How does a protein grip a surface that is part β-strand and part helix? Strands offer backbone hydrogen bonds, but only to a partner in the proper geometry, while the helices here mix nonpolar side chains with charges that are costly to strip of water. That was the problem posed by our target, a YbaB/EbfC DNA-binding family protein from Micromonospora.

The target sequence: MATVEVTVRSPDGLVEVVVTAGGRITDVRFLGPLHARNPRDVAGSVQSAVTAAADAAQWAREKLHNETFAAYRPLAGA

The starting binder, a nanobody: EVQLLESGGGLVQPGGSLRLSCAASGRTLNIWYMGWFRQAPGKGREFVATIEWLDGSPYYGDSVKGRFTISRDNSKNTAYLQMNSLRAEDTAVYYCAAVLVRTSRIRDAEWYQYWGQGTQVTVSS

Structure prediction before any mutation:
């Protein structure tokens, strides 16, 4: 449950971050050449992706919580 | 934030074809999956198809496999659902859906973040 992984991208599509629902970052990936980019822009993309990853982890926890909640209150059977 | 604008629904005879479109706006570079669910009266939302945005890998529900084809045009931020060999049981409201997070739960409506308004598809018998 806390180990379920999700992946997000920075708004510019450059950086991917893999995070667990528990909030642990397990990977950071770059989707394009970095040497041709302004280092401040790359840093901004990483920061944006890390922020988005924290939000995604919380979102994933909410969805996993709802799955548990649905198990206690079945609507029509799965 | 992503907004989805659907089009292409309508009335068609059994055996006919329709093409649904779903145009995305907003943070479209962050889309991981975009696809369709459908809901017939009195039923829950059924997974139809989804496509992984970057590589174009399609995924289909069992009831539509071989008859429906999902594709996308990244330059227009638009996904397409080509529906062939339509049957009466395909009658439903079709909802476009998108998620900005990679997840293994691509067939579960609860794991999609953004939804279109729905487009009615009616296959008259």
């Amino acid at each position: 449950m806390a180990t379920v992984e999700v992946t997000v991208r920075s708004p510019d599509g450059l950086v991917e971050v893999v995070v667990t629902a528990g909030g642990r970052i397990t990977d950071v990936r770059f989707l394009g050449p970095l040497h041709a980019r302004n280092p401040r822009d790359v840093a901004g993309s990483v920061q944006s992706a890390v922020t988005a990853a924290a939000d995604a982890a919380q979102w994933a926890r909410e969805k996993l919580h709802n799955e548990t909640f649905a198990a206690y209150r079945p609507l029509a059977g799965a | 934030e992503v907004q989805l604008l659907e089009s292409g629904g309508g009335l068609v005879q059994p055996g006919g074809s329709l093409r649904l479109s779903c145009a995305a706006s907003g943070r479209t570079l962050n889309i991981w999956y975009m696809g369709w669910f459908r809901q017939a009266p009195g039923k829950g939302r059924e997974f139809v198809a989804t496509i992984e945005w970057l590589d174009g890998s399609p995924y289909y529900g069992d009831s539509v496999k071989g008859r429906f084809t999902i594709s996308r045009d990244n330059s227009k931020n638009t996904a397409y659902l080509q529906m062939n060999s339509l049957r009466a049981e395909d009658t439903a409201v079709y909802y476009c859906a998108a998620v900005l997070v990679r997840t293994s739960r691509i067939r579960d409506a609860e794991w999609y973040q953004y939804w279109g308004q729905g487009t009615q598809v009616t296959v008259s018998s």

Every structure and every effect on binding here came from computation, with no experiment behind it. Residues are numbered sequentially along each chain, without an antibody scheme. Each trial changed the best design so far, which I'll call the parent sequence.

## Trial 1: L29W and R102P

The changes L29W and R102P were predicted to diminish binding sharply. In the parent sequence, the binder's L29 grazed target P11, and its R102, in CDR3, made a backbone-to-backbone hydrogen bond with target T7. The variant could not be placed reliably. Proline lacks an amide hydrogen and constrains the chain, so it may have spoiled that pairing, though the bulky tryptophan could also be responsible.

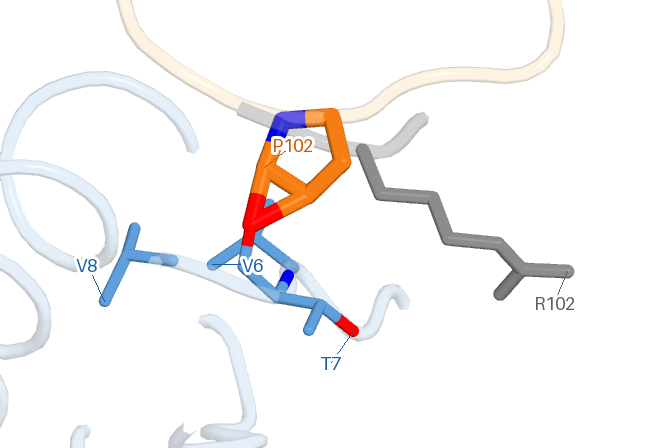
R102P beside target V6, T7 and V8, with the old side chain gray, the new one orange and target residues blue. The close-ups each come from a single predicted structure, whose polar contacts are dashed; the discussion ignores those that don't recur across predictions.

## Trial 2: L29K and V99I

With L29K and V99I, the design scored below the parent sequence. The binder's V99 had rested against W59 on a target helix, and its L29 had brushed target P11. An extra methyl group or a new charge might have fitted poorly, but the modelled complex was too uncertain to say.

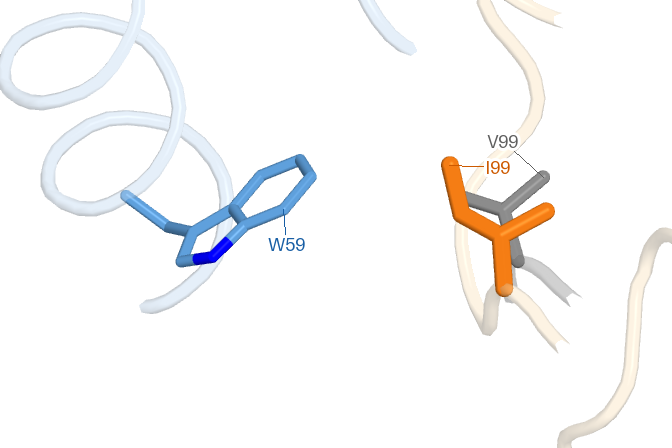
V99I beside target W59.

## Trial 3: R27F and W32Q

R27F with W32Q made a far poorer predicted binder, with no dependable placement. Consider what these CDR1 residues had been doing: R27 had no lasting contact, whereas W32 lay across target strand residues T7, R9 and E16. Losing that broad ring seems the likelier cause.

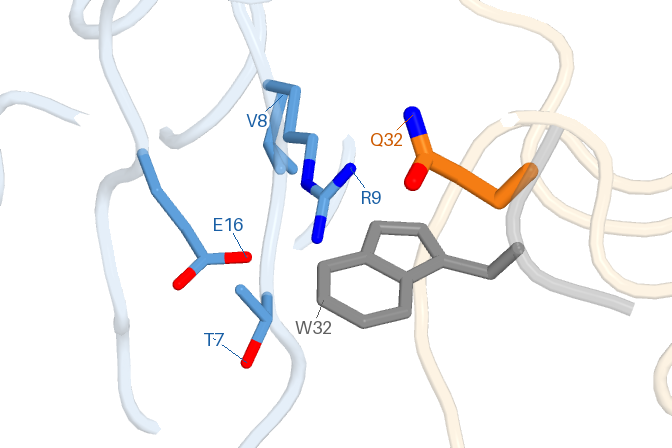
W32Q with target T7, V8, R9 and E16.

## Trial 4: L54V and V101G

Next came L54V and V101G, computed to be strongly unfavorable. The binder's L54 had leaned on target R9, and its V101 on target V6 and W59. No clear binding mode emerged. Both changes removed nonpolar surface, and glycine may also have loosened CDR3.

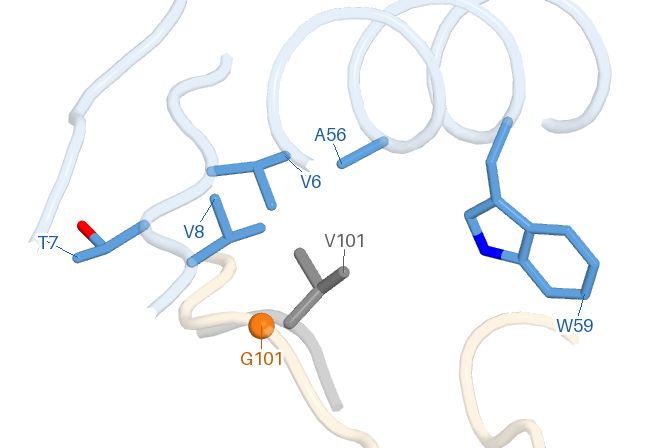
V101G with target V6, T7, V8, A56 and W59.

## Trial 5: L54T and V99I

The variant carrying L54T and V99I was predicted to bind more weakly. The binder's T54 only skimmed target R9, and its I99, although larger than valine, only skimmed target W59. Nearby, binder V101 shifted from target V6 to V8, and binder W111 picked up V6. That rearrangement apparently did not repay the loosened contacts.

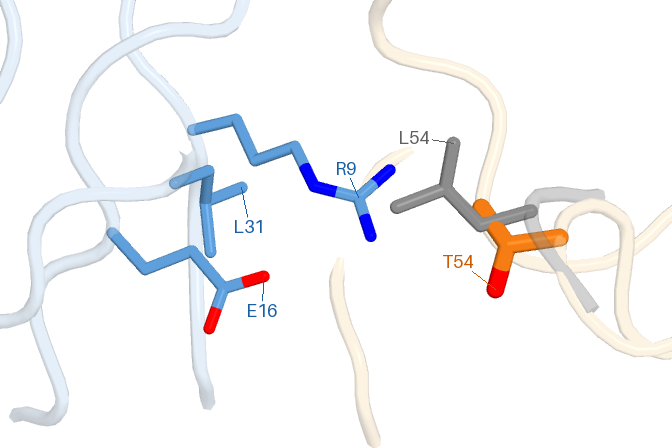
L54T with target R9, E16 and L31.

## Trial 6: L29G and L54F

Pairing L29G with L54F was predicted to diminish binding. The new phenylalanine lay against target R9, as leucine had, and the glycine made glancing contact with target S10 and P11. Such similar contacts do not explain the decline.

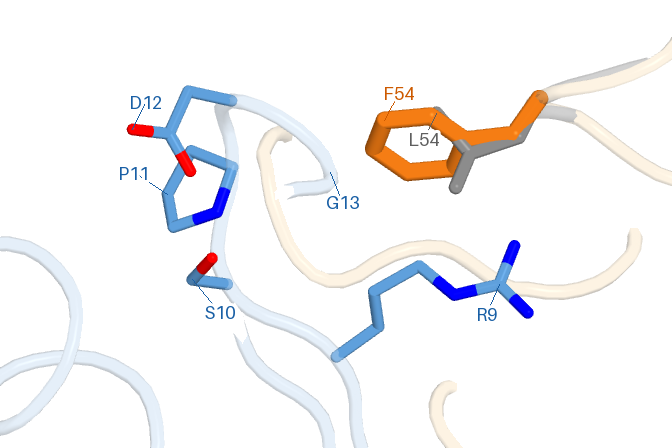
L54F with target R9, S10, P11, D12 and G13, the old binder laid onto the new pose.

## Trial 7: R27E and R102E

The charge reversals R27E and R102E scored far below the parent sequence. Of these binder arginines, only R102 had steadily engaged the target, at T7, and the variant had no trustworthy pose. Glutamate can still make a backbone hydrogen bond, so I suspect the added negative charge, at a site that includes target E5, E16 and E67.

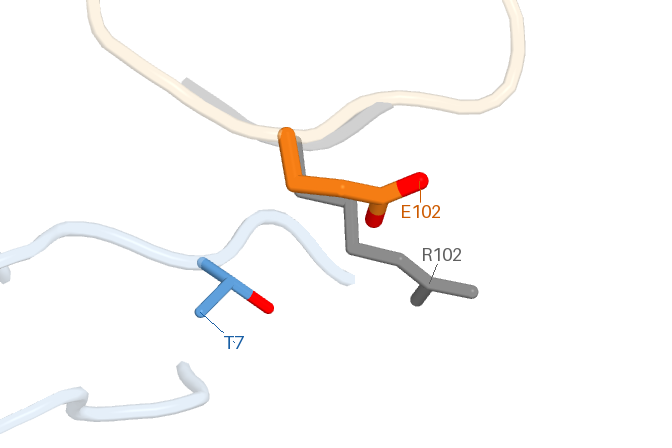
R102E beside target T7.

## Trial 8: W32K and E110W

W32K and E110W together were computed to be highly unfavorable. The binder's W32 had covered target T7, R9 and E16, and its E110 had made a backbone hydrogen bond to target K63. The new contacts could not be established. As in trial 3, removing the ring at position 32 accompanied a large loss, though again with a second change present.

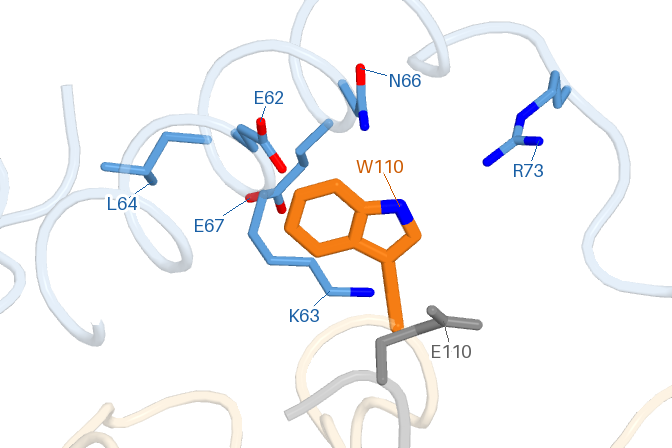
E110W with target E62, K63, L64, N66, E67 and R73.

## Trial 9: L54I and V99S

With L54I and V99S, the nanobody was predicted to bind much more weakly, and its position on the target was unresolved. Serine put a small polar group where valine had met target W59, while isoleucine moved the branch point of the side chain that had met target R9. Either could have disturbed the fit.

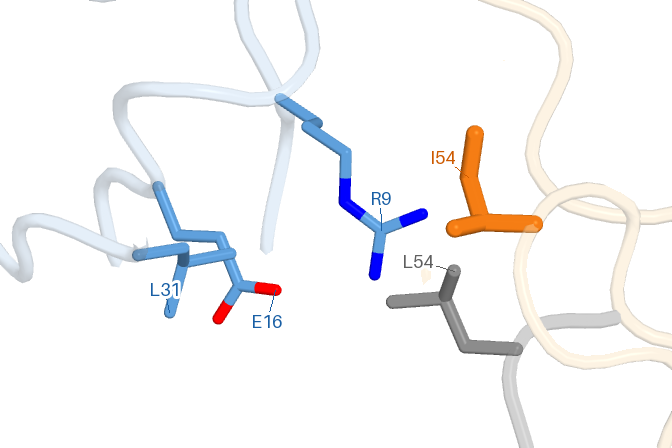
L54I with target R9, E16 and L31.

## Trial 10: N30W and L54R

N30W and L54R were predicted to boost binding, and both entered the parent sequence. The binder's N30 had hydrogen-bonded to the backbone of target R9. Tryptophan instead spread over target R9, S10 and P11 and reached helix residues S48 and A52. The binder's R54 stayed against target R9, despite their like charges, and hydrogen-bonded to the backbone of target P11.

Elsewhere, binder L29 settled onto target P11, while binder V101 lost target W59. A large ring bridging loop and helix is an appealing explanation, but the arginine may share the credit.

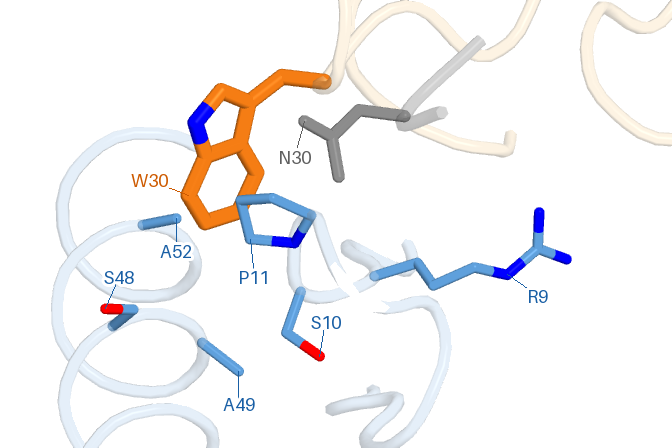
N30W with target R9, S10, P11, S48, A49 and A52.

## Trial 11: W32K and W111M

Combining W32K with W111M gave a much poorer predicted binder than the new parent sequence. The binder's W32 had covered target T7, V8, R9 and E16. Its W111 had nestled among target V4, W59, A60, K63 and L64, and hydrogen-bonded to E67. Methionine's side chain can supply neither that flat surface nor that bond. Losing both rings plausibly explains why no convincing complex emerged.

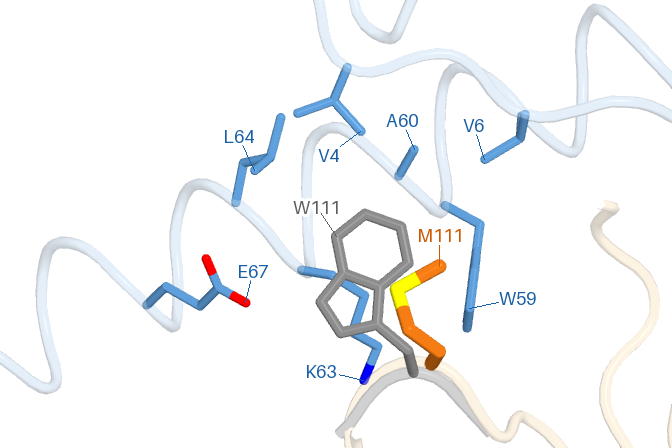
W111M with target V4, V6, W59, A60, K63, L64 and E67, the variant laid onto the earlier design's pose.

## Trial 12: W30V and V101I

W30V with V101I scored below the parent sequence. Of the tryptophan's target contacts, valine kept only P11. Isoleucine extended position 101 from target V6 to V8 and W59 as well, but binder L29 and V99 lost their hold on target P11 and W59, respectively. This supports a role for the large ring at position 30, without isolating it.

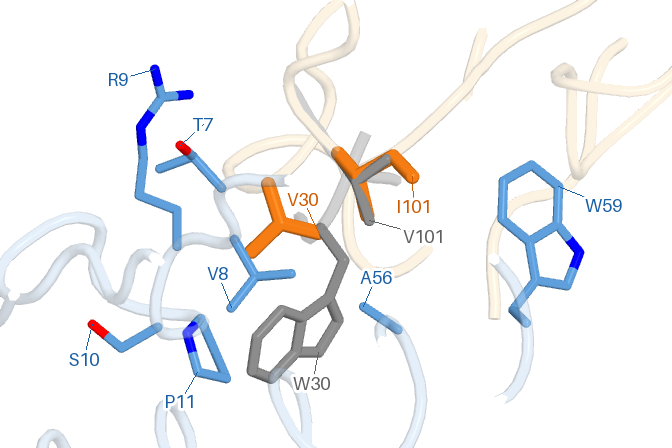
W30V and V101I with target T7, V8, R9, S10, P11, A56 and W59.

## Trial 13: R105H and E110Y

The CDR3 changes R105H and E110Y were computed to be unfavorable. The binder's R105 had formed a salt bridge with target E67, whereas histidine found no stable partner, and binder W111 also lost its hydrogen bond to E67. Tyrosine did more than the lightly touching glutamate, hydrogen-bonding with target K63 and lying against K63 and E67. Those gains seem to have been worth less than the lost polar interactions.

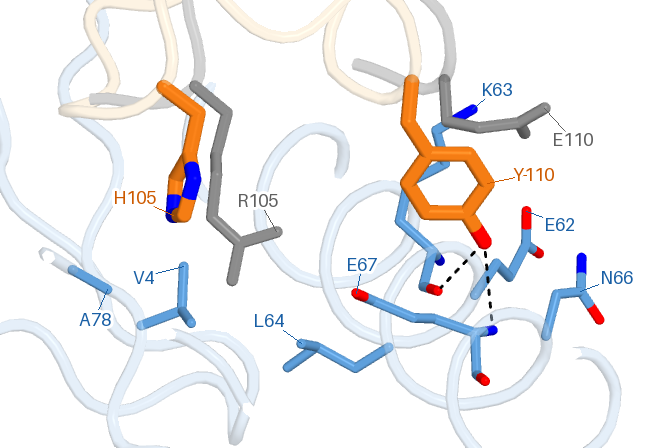
E110Y and R105H with target V4, E62, K63, L64, N66, E67 and A78.

## Trial 14: P58T and Y112T

P58T and Y112T produced a better predicted binder, and both were carried forward. Binder position 58 had no persistent target contact before or after, and position 112 only brushed target W59 either way. Binder V99 even lost its close contact with W59. The contacts do not account for this gain.

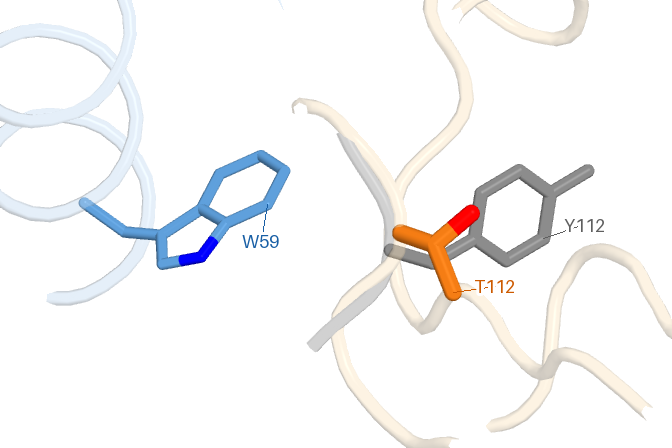
Y112T beside target W59.

## Trial 15: L29I and R105D

L29I and R105D were predicted to diminish binding greatly. The binder's L29 had sat against target P11, and its R105 had paired with target E67. The variant could not be positioned with confidence, but aspartate would turn that attraction into repulsion, a more obvious liability than exchanging leucine for its isomer.

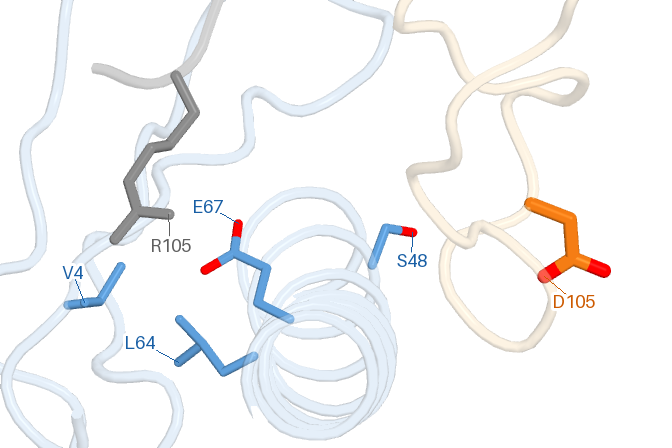
R105D with target V4, S48, L64 and E67, the variant laid onto the earlier design's pose.

## Trial 16: R54Q and R105I

The design with R54Q and R105I scored far below the parent sequence and had no reliable pose. The binder's R54 had touched target R9 and bonded to the backbone of P11, which the shorter glutamine might not reach. Isoleucine could not replace the salt bridge to target E67. Any relief of repulsion near R9 was apparently outweighed.

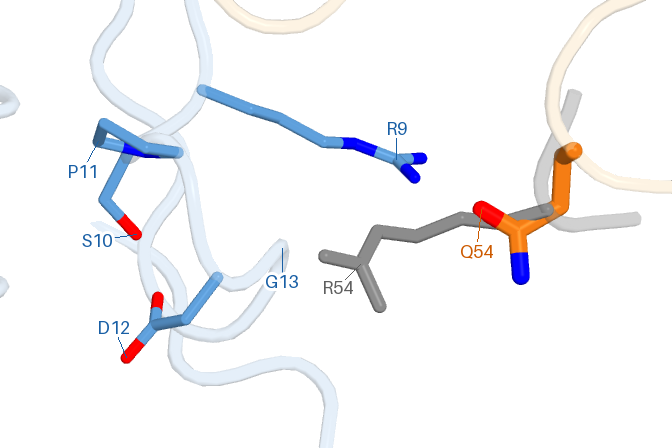
R54Q with target R9, S10, P11, D12 and G13.

## Trial 17: V101F and R102K

With V101F and R102K, the nanobody was predicted to bind more tightly, and both changes were kept. Where valine had met only target V6, phenylalanine also reached A56 and W59, spanning strand and helix. Lysine preserved the positive charge, the contact with target T7 and the backbone hydrogen bond to it. Binder W30 also gained target A49. The new ring is the likelier contributor, though it was never tested alone.

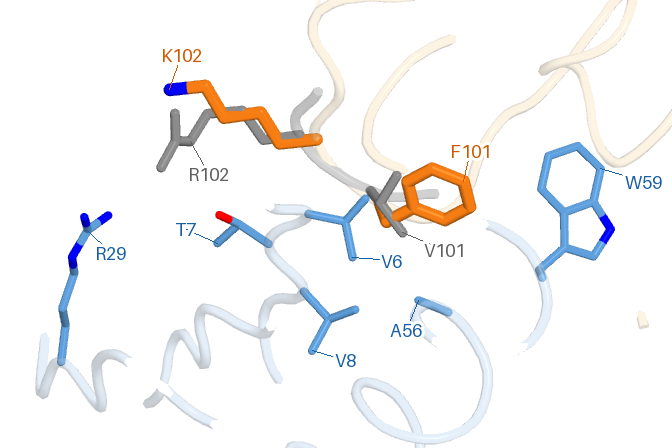
V101F and R102K with target V6, T7, V8, R29, A56 and W59.

## What this target wants

The design from trial 17 was the best overall. It carried N30W, L54R, P58T, V101F, R102K and Y112T, scored far above the starting nanobody, and had a confidently predicted interface.

Its sequence: EVQLLESGGGLVQPGGSLRLSCAASGRTLWIWYMGWFRQAPGKGREFVATIEWRDGSTYYGDSVKGRFTISRDNSKNTAYLQMNSLRAEDTAVYYCAAVLFKTSRIRDAEWTQYWGQGTQVTVSS

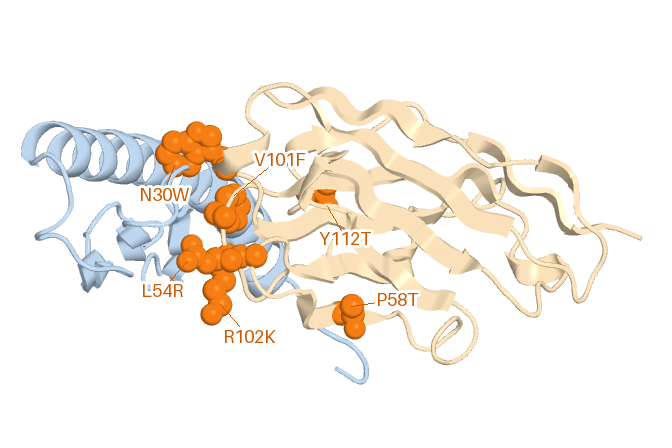
The whole final complex, with the target pale blue, the binder pale orange and side chains that differ from the start as orange spheres.

So what should you take away? The predictions favored broad aromatic side chains across this site. The binder's W30 joined the target's S10 and P11 loop to the helix at S48, A49 and A52, and its W32 covered the strand from T7 to R9. Its F101 linked target V6 to A56 and W59, and its W111 lay against target W59, A60, K63 and L64.

They also favored particular polar partners: binder R105 and W111 for target E67, and a positive residue at binder position 102 whose backbone could pair with target T7. At binder position 54, the long arginine was accepted even beside target R9. The threonines at binder positions 58 and 112 came with a gain that remained unexplained.

The predictions argued against removing the tryptophans, giving up the salt bridge, or placing glycine at binder position 101 or proline or glutamate at 102. Every variant that replaced binder L29 or V99 also scored below its parent sequence. Because changes always came in pairs, each preference is an inference, but together they favor aromatic coverage of strand, loop and helix, with the bonds to target T7 and E67 kept intact.